Biochemist: The target is a bacterial plasmid stabilization protein, with this sequence: MYTIVVSHSAEKDLERLPNAILKRVVIAIDGLASEPRPSGCKKLKGEKEQLYRVRIGDYRIIYMIADKIQVVDIRRIRHRKEVYE
The starting binder is a nanobody, numbered sequentially along its chain: QVQLAESGGGLVQPGGSLRLSCSASGGFAAIKSVGWYRQAPGKQRELVASIRIWSGGTTNYADSVKGRFTISRDNVEKRVYLEMNNLKPEDTAVYYCNADGYLGDYWGQGTQVTVSS

Folding the sequences together gives this model.
């Protein structure tokens, strides 16, 4: 199983979510420990990092996978209208 | 939902040690911090120690246990531990695990710690 790490930015993002979405997001994050590349995940283009996103309603969980150390790092939870750099 | 289970309580002589374990199921990522509380007969429940699960794992201790108790986390096993050393009779209580989470807080059912000669 992978170790889930939640970044400080992602912690703050979680605190701002509507309650209904928050529940679904937390369940999805927990699921990444056993399946870091679930159905419907998309790998984001980047040269240095293995960044992925999954969609939960109008929100996206942005995370990094470090397979060698079996870590999933939750970076941001952003509304689809928000630009993520 | 987060479900918490405590273990590791028991009877120990003064000066002894015990290690309490709190296991979390059903949403460990939902947990911001875990605290150990205790309640002795006739007394109010009091915070003993707490640890943030994320963001560096900041800990906090009641003055009465500083230097004797250590709280720690294992995010892989989804457990929080309370290592209790140099136990005293006044440490006798039911110890409860509490998770303060994004979706509300949760309590375990408690585990008895008895320090007696």
């Amino acid at each position: 199983m992978y170790t889930i790490v939640v970044s400080h930015s992602a912690e703050k993002d979680l605190e701002r979510l509507p309650n209904a979405i928050l529940k679904r997001v937390v369940i999805a994050i927990d699921g990444l420990a056993s399946e870091p590349r679930p159905s419907g995940c998309k790998k984001l283009k980047g040269e240095k990092e293995q960044l992925y996103r999954v969609r939960i309603g109008d929100y996206r969980i942005i995370y990094m996978i470090a397979d060698k150390i079996q870590v999933v790092d939750i970076r941001r939870i952003r509304h689809r209208k928000e630009v993520y750099e | 939902q987060v479900q918490l289970a405590e273990s590791g309580g028991g009877l120990v002589q003064p000066g002894g040690s015990l290690r309490l374990s709190c296991s979390a199921s059903g949403g460990f990522a939902a947990i911001k911090s875990v605290g150990w509380y205790r309640q002795a007969p006739g007394k109010q429940r009091e915070l003993v120690a707490s640890i943030r699960i994320w963001s560096g794992g900041t800990t906090n201790y009641a003055d009465s246990v500083k230097g004797r108790f250590t709280i720690s986390r294992d995010n892989v096993e989804k457990r929080v531990y309370l290592e209790m050393n140099n136990l005293k009779p006044e440490d006798t209580a039911v110890y409860y695990c509490n998770a303060d989470g994004y979706l509300g807080d949760y309590w375990g059912q408690g585990t008895q710690v008895t320090v007696s000669s």
What is the site like?

Structural biologist: It combines a target strand, Thr3 to Val6, with a mostly helical surface. Leu14, Leu22, Val26 and Ile29 are hydrophobic, while Glu11, Glu15 and Asp30 are acidic. Both the structures and the verdicts on binding come from computation, not measurement. The starting nanobody, our initial reference, has no reliably placed complex.

Biochemist: What does R52N do, in the binder's CDR2?

Structural biologist: Predicted affinity is lower. A long, positive side chain becomes short and neutral, but with neither design convincingly docked, contacts cannot explain the drop.

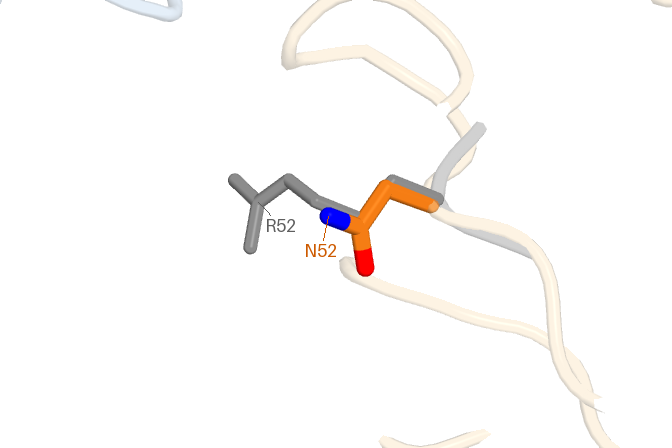
R52N, with the old binder laid onto the new pose and no target residue near enough to draw; close-ups show old side chains gray, new ones orange and target residues blue. Each close-up shows one of several predicted models, with close polar atoms joined by dashes; the text counts only contacts that most of the models share.

Biochemist: And G26Y+Y102E, in CDR1 and CDR3?

Structural biologist: This also lowers predicted affinity. An added negative charge might suit an acidic site poorly, but the pose remains uncertain and either mutation could be responsible.

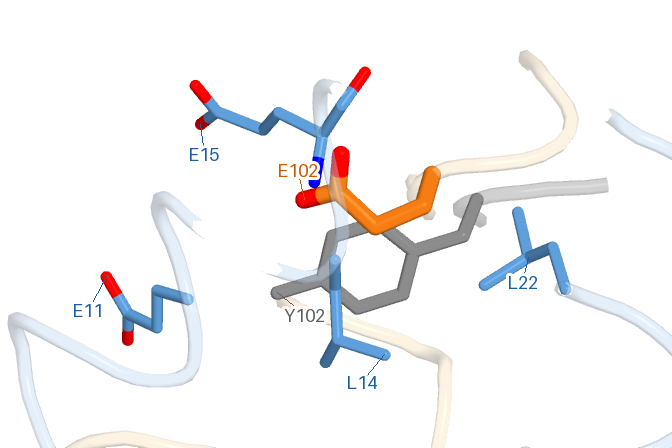
Y102E with target residues Glu11, Leu14, Glu15 and Leu22.

Biochemist: What about A29M+Y102N, in the same loops?

Structural biologist: Predicted affinity falls. CDR1 gains a longer hydrophobic side chain and CDR3 loses a ring, with no dependable pose to show which matters.

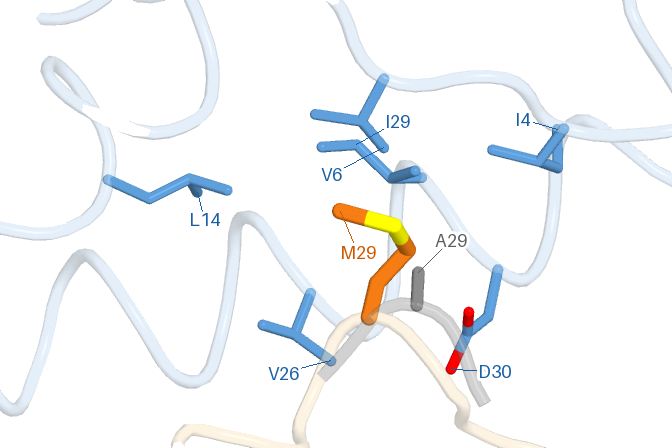
A29M with target residues including Ile4, Leu14, Val26 and Ile29.

Biochemist: How does I53H+L103R fare, in CDR2 and CDR3?

Structural biologist: Predicted affinity is higher, and a defined pose appears. The binder's His53 hydrogen-bonds to the target's Asp30. Its Arg103 hydrogen-bonds to Asn19 and the backbone of Glu15 and Leu17, while resting against Leu22. The old isoleucine and leucine side chains cannot form such bonds, so either mutation may help. This becomes the reference.

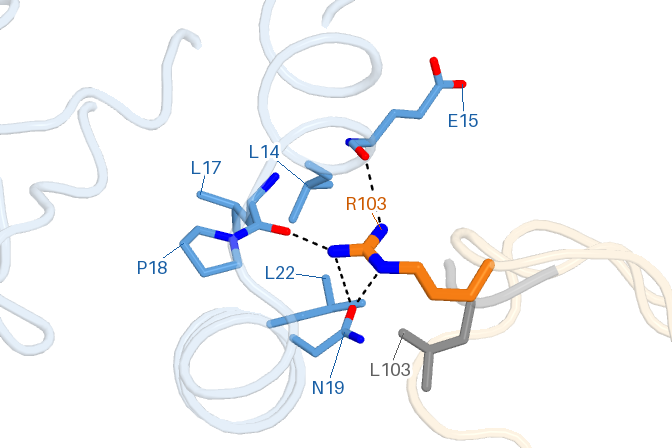
L103R near target Glu15, Leu17, Asn19 and Leu22, with the old binder laid onto the new pose.

Biochemist: What happens with Y102R+R103L, which shifts the arginine one place?

Structural biologist: Predicted affinity drops, and the pose becomes uncertain. In the reference, the binder's Tyr102 hydrogen-bonds to the target's Glu11 and lies against Leu14, Glu15 and Leu22. The variant gives up both that ring and Arg103's bonds, and a nearby positive charge apparently cannot compensate.

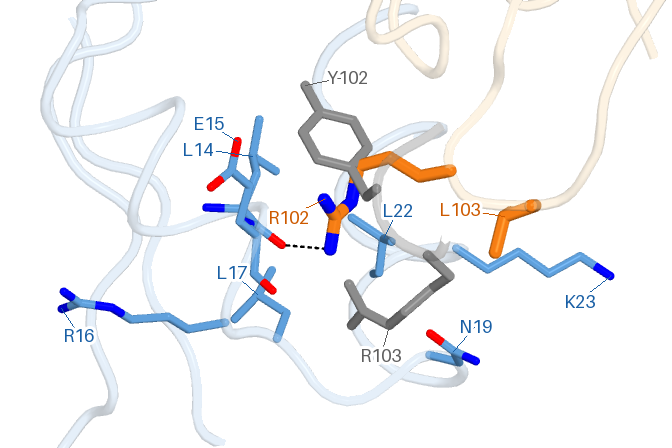
Y102R+R103L with target residues including Leu14, Glu15, Asn19 and Leu22.

Biochemist: And K32S+Y102P?

Structural biologist: Predicted affinity is lower, with no reliable docking. The binder's Lys32, in CDR1, forms a salt bridge with the target's Glu15, which serine cannot do. Proline also removes Tyr102's aromatic ring and constrains the loop. Either could account for the loss.

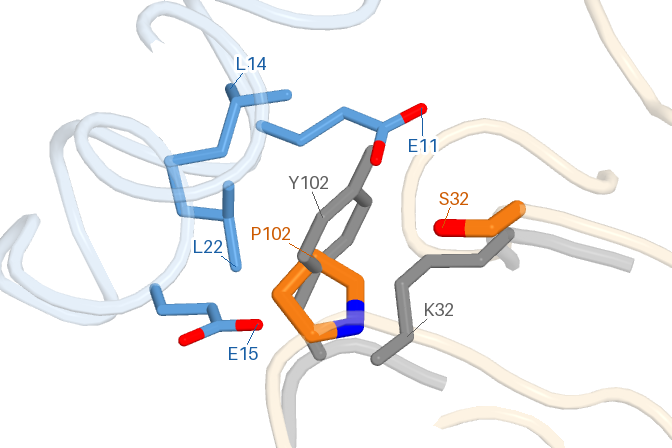
K32S+Y102P with target residues Glu11, Leu14, Glu15 and Leu22.

Biochemist: What does R52Q+Y102K give?

Structural biologist: Lower predicted affinity and an unresolved pose. Glutamine cannot reproduce the salt bridge from the binder's Arg52 to the target's Glu11, and lysine lacks the flat face that Tyr102 sets against the target's leucines.

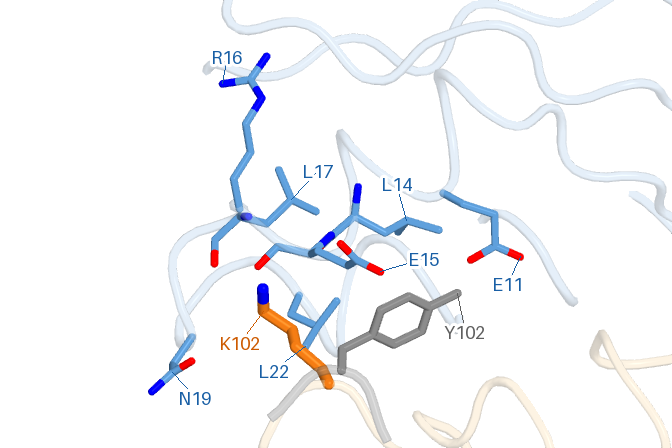
Y102K near target Glu11, Leu14, Glu15 and Leu22, with the variant laid onto the earlier pose.

Biochemist: How about S55T+R103Y?

Structural biologist: Predicted affinity declines, and the binder is no longer placed with confidence. Its Ser55, in CDR2, makes a backbone-to-backbone hydrogen bond with the target's Ile4, which threonine could in principle keep. Tyrosine probably cannot match Arg103's several hydrogen bonds, though the two effects are not separated.

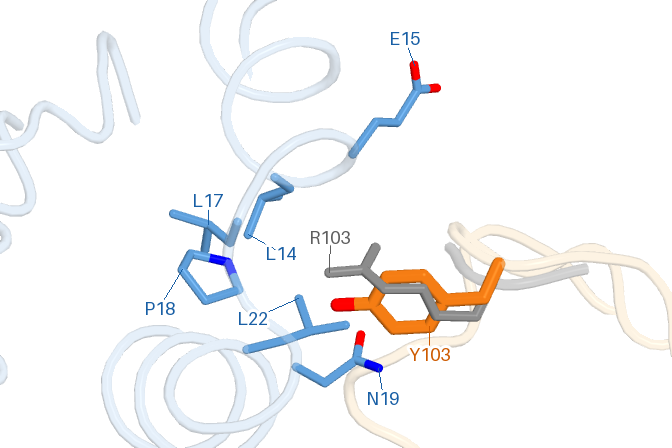
R103Y near target Glu15, Leu17, Asn19 and Leu22, with the variant laid onto the earlier pose.

Biochemist: And R103W alone?

Structural biologist: Predicted affinity is far lower, with no trustworthy pose. Arginine reaches past the target's Leu22 to donate hydrogen bonds to its backbone. Tryptophan is bulky and uncharged, so I infer that hydrophobic surface cannot replace that flexible, polar reach.

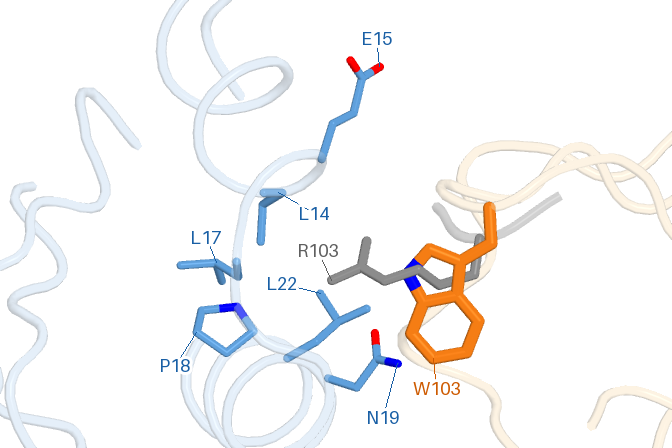
R103W near target Glu15, Leu17, Asn19 and Leu22, with the variant laid onto the earlier pose.

Biochemist: What comes of K32E+S55T?

Structural biologist: A large fall in predicted affinity, and the docking is again uncertain. Reversing the binder's charge at 32 could turn its salt bridge with the target's Glu15 into repulsion. Threonine may also disturb the backbone bond to Ile4, so the blame cannot be assigned.

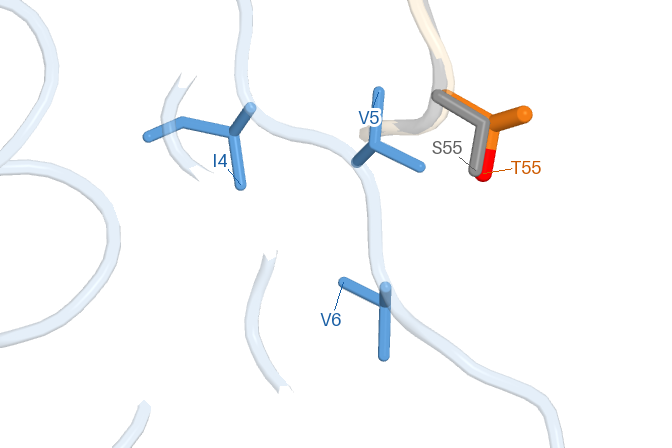
S55T with target residues Ile4, Val5 and Val6.

Biochemist: And S55K+R103F?

Structural biologist: Predicted affinity goes down, without a clear pose. Phenylalanine's side chain offers none of Arg103's hydrogen bonds, while lysine brings charge to a position beside the target's hydrophobic Ile4.

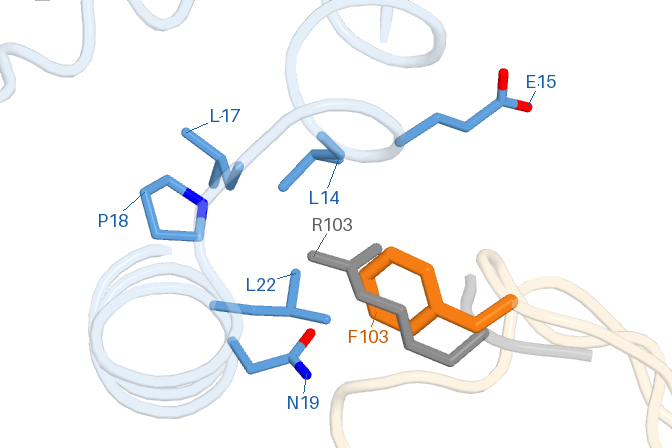
R103F near target Glu15, Leu17, Asn19 and Leu22, with the variant laid onto the earlier pose.

Biochemist: What about two tryptophans, Y102W+R103W?

Structural biologist: Predicted affinity is lower than the reference's, and no firm pose emerges. Tyr102's hydroxyl and Arg103's charged tip both go. Since R103W is unfavorable by itself, this says little about tryptophan at 102.

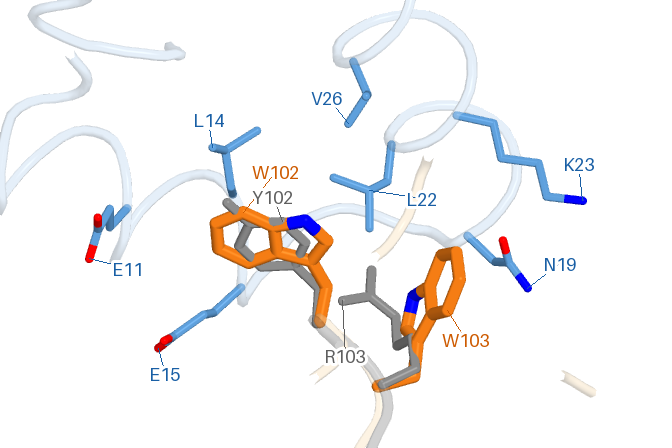
Y102W+R103W with target residues including Glu11, Leu14, Glu15 and Leu22.

Biochemist: How does R103K compare?

Structural biologist: It raises predicted affinity. Lysine keeps the hydrogen bonds to the target's Glu15 and Leu17 backbone and the contact with Leu22, but leans on Asn19 instead of bonding to it. The binder's Ala30 now meets Leu22, and its Tyr102 packs against Glu11. Perhaps the slimmer side chain lets the loops settle closer. This is the new reference.

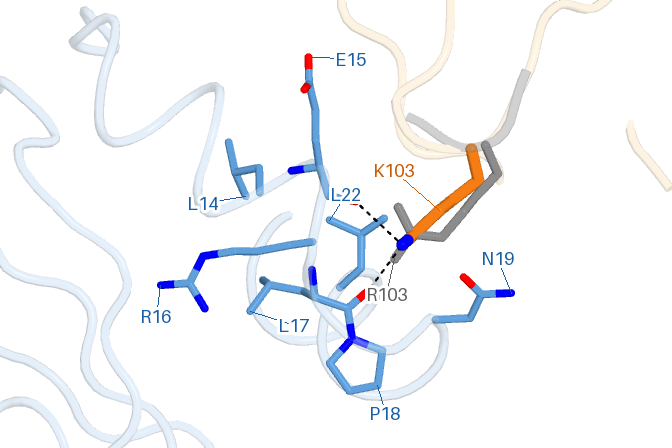
R103K with target residues including Glu15, Leu17, Asn19 and Leu22.

Biochemist: And A29G+S55F?

Structural biologist: Predicted affinity rises. The binder's Phe55 keeps the backbone bond to the target's Ile4 and adds packing against Val5 and Val6. Its Gly29 just grazes Val26, where alanine had no consistent contact. Meanwhile Tyr102 loses its bond and packing with Glu11, and the binder's Trp54 stops packing against Asp30. Covering the valines plausibly outweighs these losses, although glycine's flexibility may contribute. Both mutations pass into the reference.

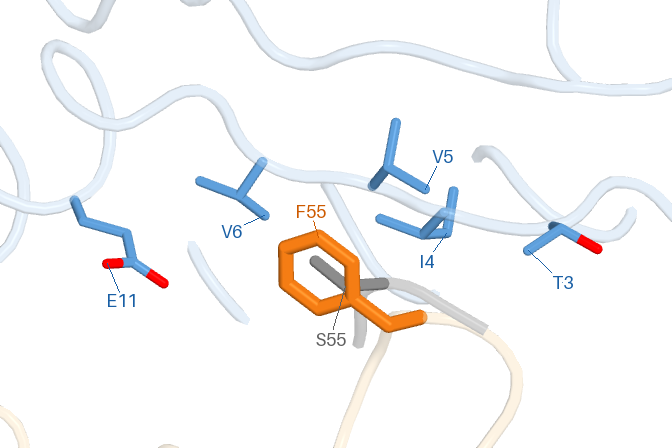
S55F with target residues Thr3, Ile4, Val5, Val6 and Glu11.

Biochemist: What does W54M do, in CDR2?

Structural biologist: Predicted affinity is much lower, and the pose is no longer dependable. Trp54 nestles among the target's Ile4, Val6, Leu14, Val26 and Ile29, and hydrogen-bonds to Asp30. Methionine is hydrophobic too, but probably cannot fill that space, and it lacks the ring's NH donor.

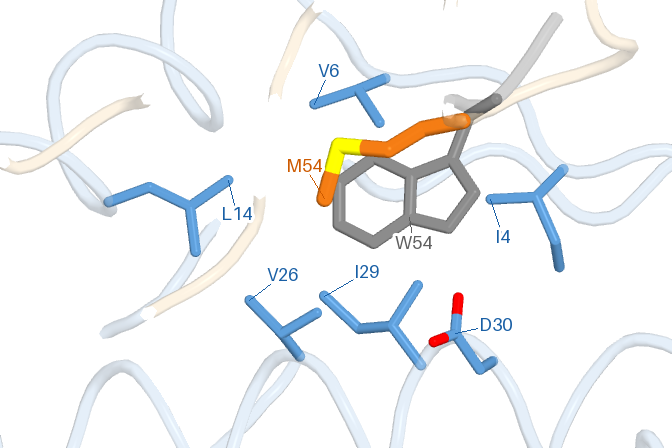
W54M near target Ile4, Val6, Leu14, Val26, Ile29 and Asp30, with the variant laid onto the earlier pose.

Biochemist: And R52I+Y102F?

Structural biologist: Predicted affinity drops sharply. Yet the binder's Phe102 keeps tyrosine's packing on the target's Leu14, Glu15 and Leu22. Ile52 gives up only the faint touch that Arg52 now makes with Glu11, and the binder's Lys32 even gains a salt bridge there. The contacts do not explain a loss this large.

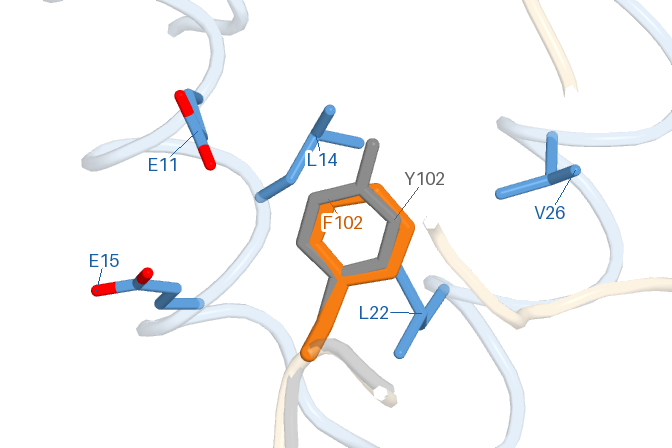
Y102F with target residues Glu11, Leu14, Glu15, Leu22 and Val26.

Biochemist: What about F55S+Y102R?

Structural biologist: Predicted affinity is far lower, with no credible docking. The variant removes both the ring on the target's Val5 and Val6 and the ring on its Leu14 and Leu22. Losing that hydrophobic cover is a likely cause, though each mutation's share is unknown.

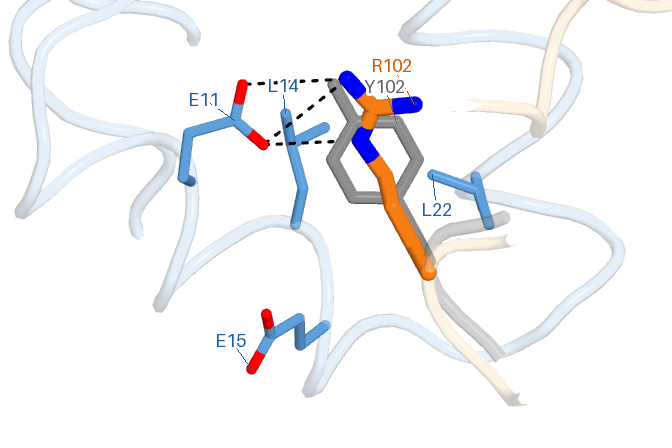
Y102R with target residues Glu11, Leu14, Glu15 and Leu22.

Biochemist: Which design is best overall?

Structural biologist: The one carrying A29G+I53H+S55F+L103K relative to the start. Its predicted affinity is far higher than the starting nanobody's, and its modelled interface is moderately confident. Its sequence is: QVQLAESGGGLVQPGGSLRLSCSASGGFGAIKSVGWYRQAPGKQRELVASIRHWFGGTTNYADSVKGRFTISRDNVEKRVYLEMNNLKPEDTAVYYCNADGYKGDYWGQGTQVTVSS

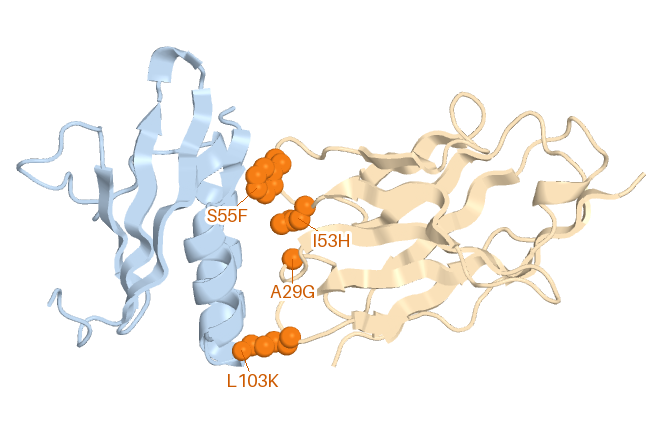
The whole final complex, with the target pale blue, the binder pale orange and side chains that differ from the start as orange spheres.

Biochemist: So what does this target want from a binder?

Structural biologist: The predictions favor aromatic packing bordered by well-placed polar contacts. In CDR2, they favor tryptophan at 54, between the target's strand and helices, with both His53 and Trp54 bonding to Asp30. Phe55 adds cover for Val5 and Val6 while its backbone pairs with Ile4. In CDR3, Tyr102 covers Leu14 and Leu22, and 103 suits a long, positive hydrogen-bond donor that reaches the Glu15 and Leu17 backbone, with lysine preferred to arginine. In CDR1, Lys32 complements Glu15.

The clearest things to avoid are methionine at 54 and tryptophan at 103, each unfavorable alone. Other rings or leucine at 103, loss of the positive charge at 32, and replacements of Tyr102 also accompany lower predicted affinity, but only alongside other mutations. Every variant replacing Arg52 is disfavored too, so the predictions support keeping it, even though it hardly reaches the target in the final model.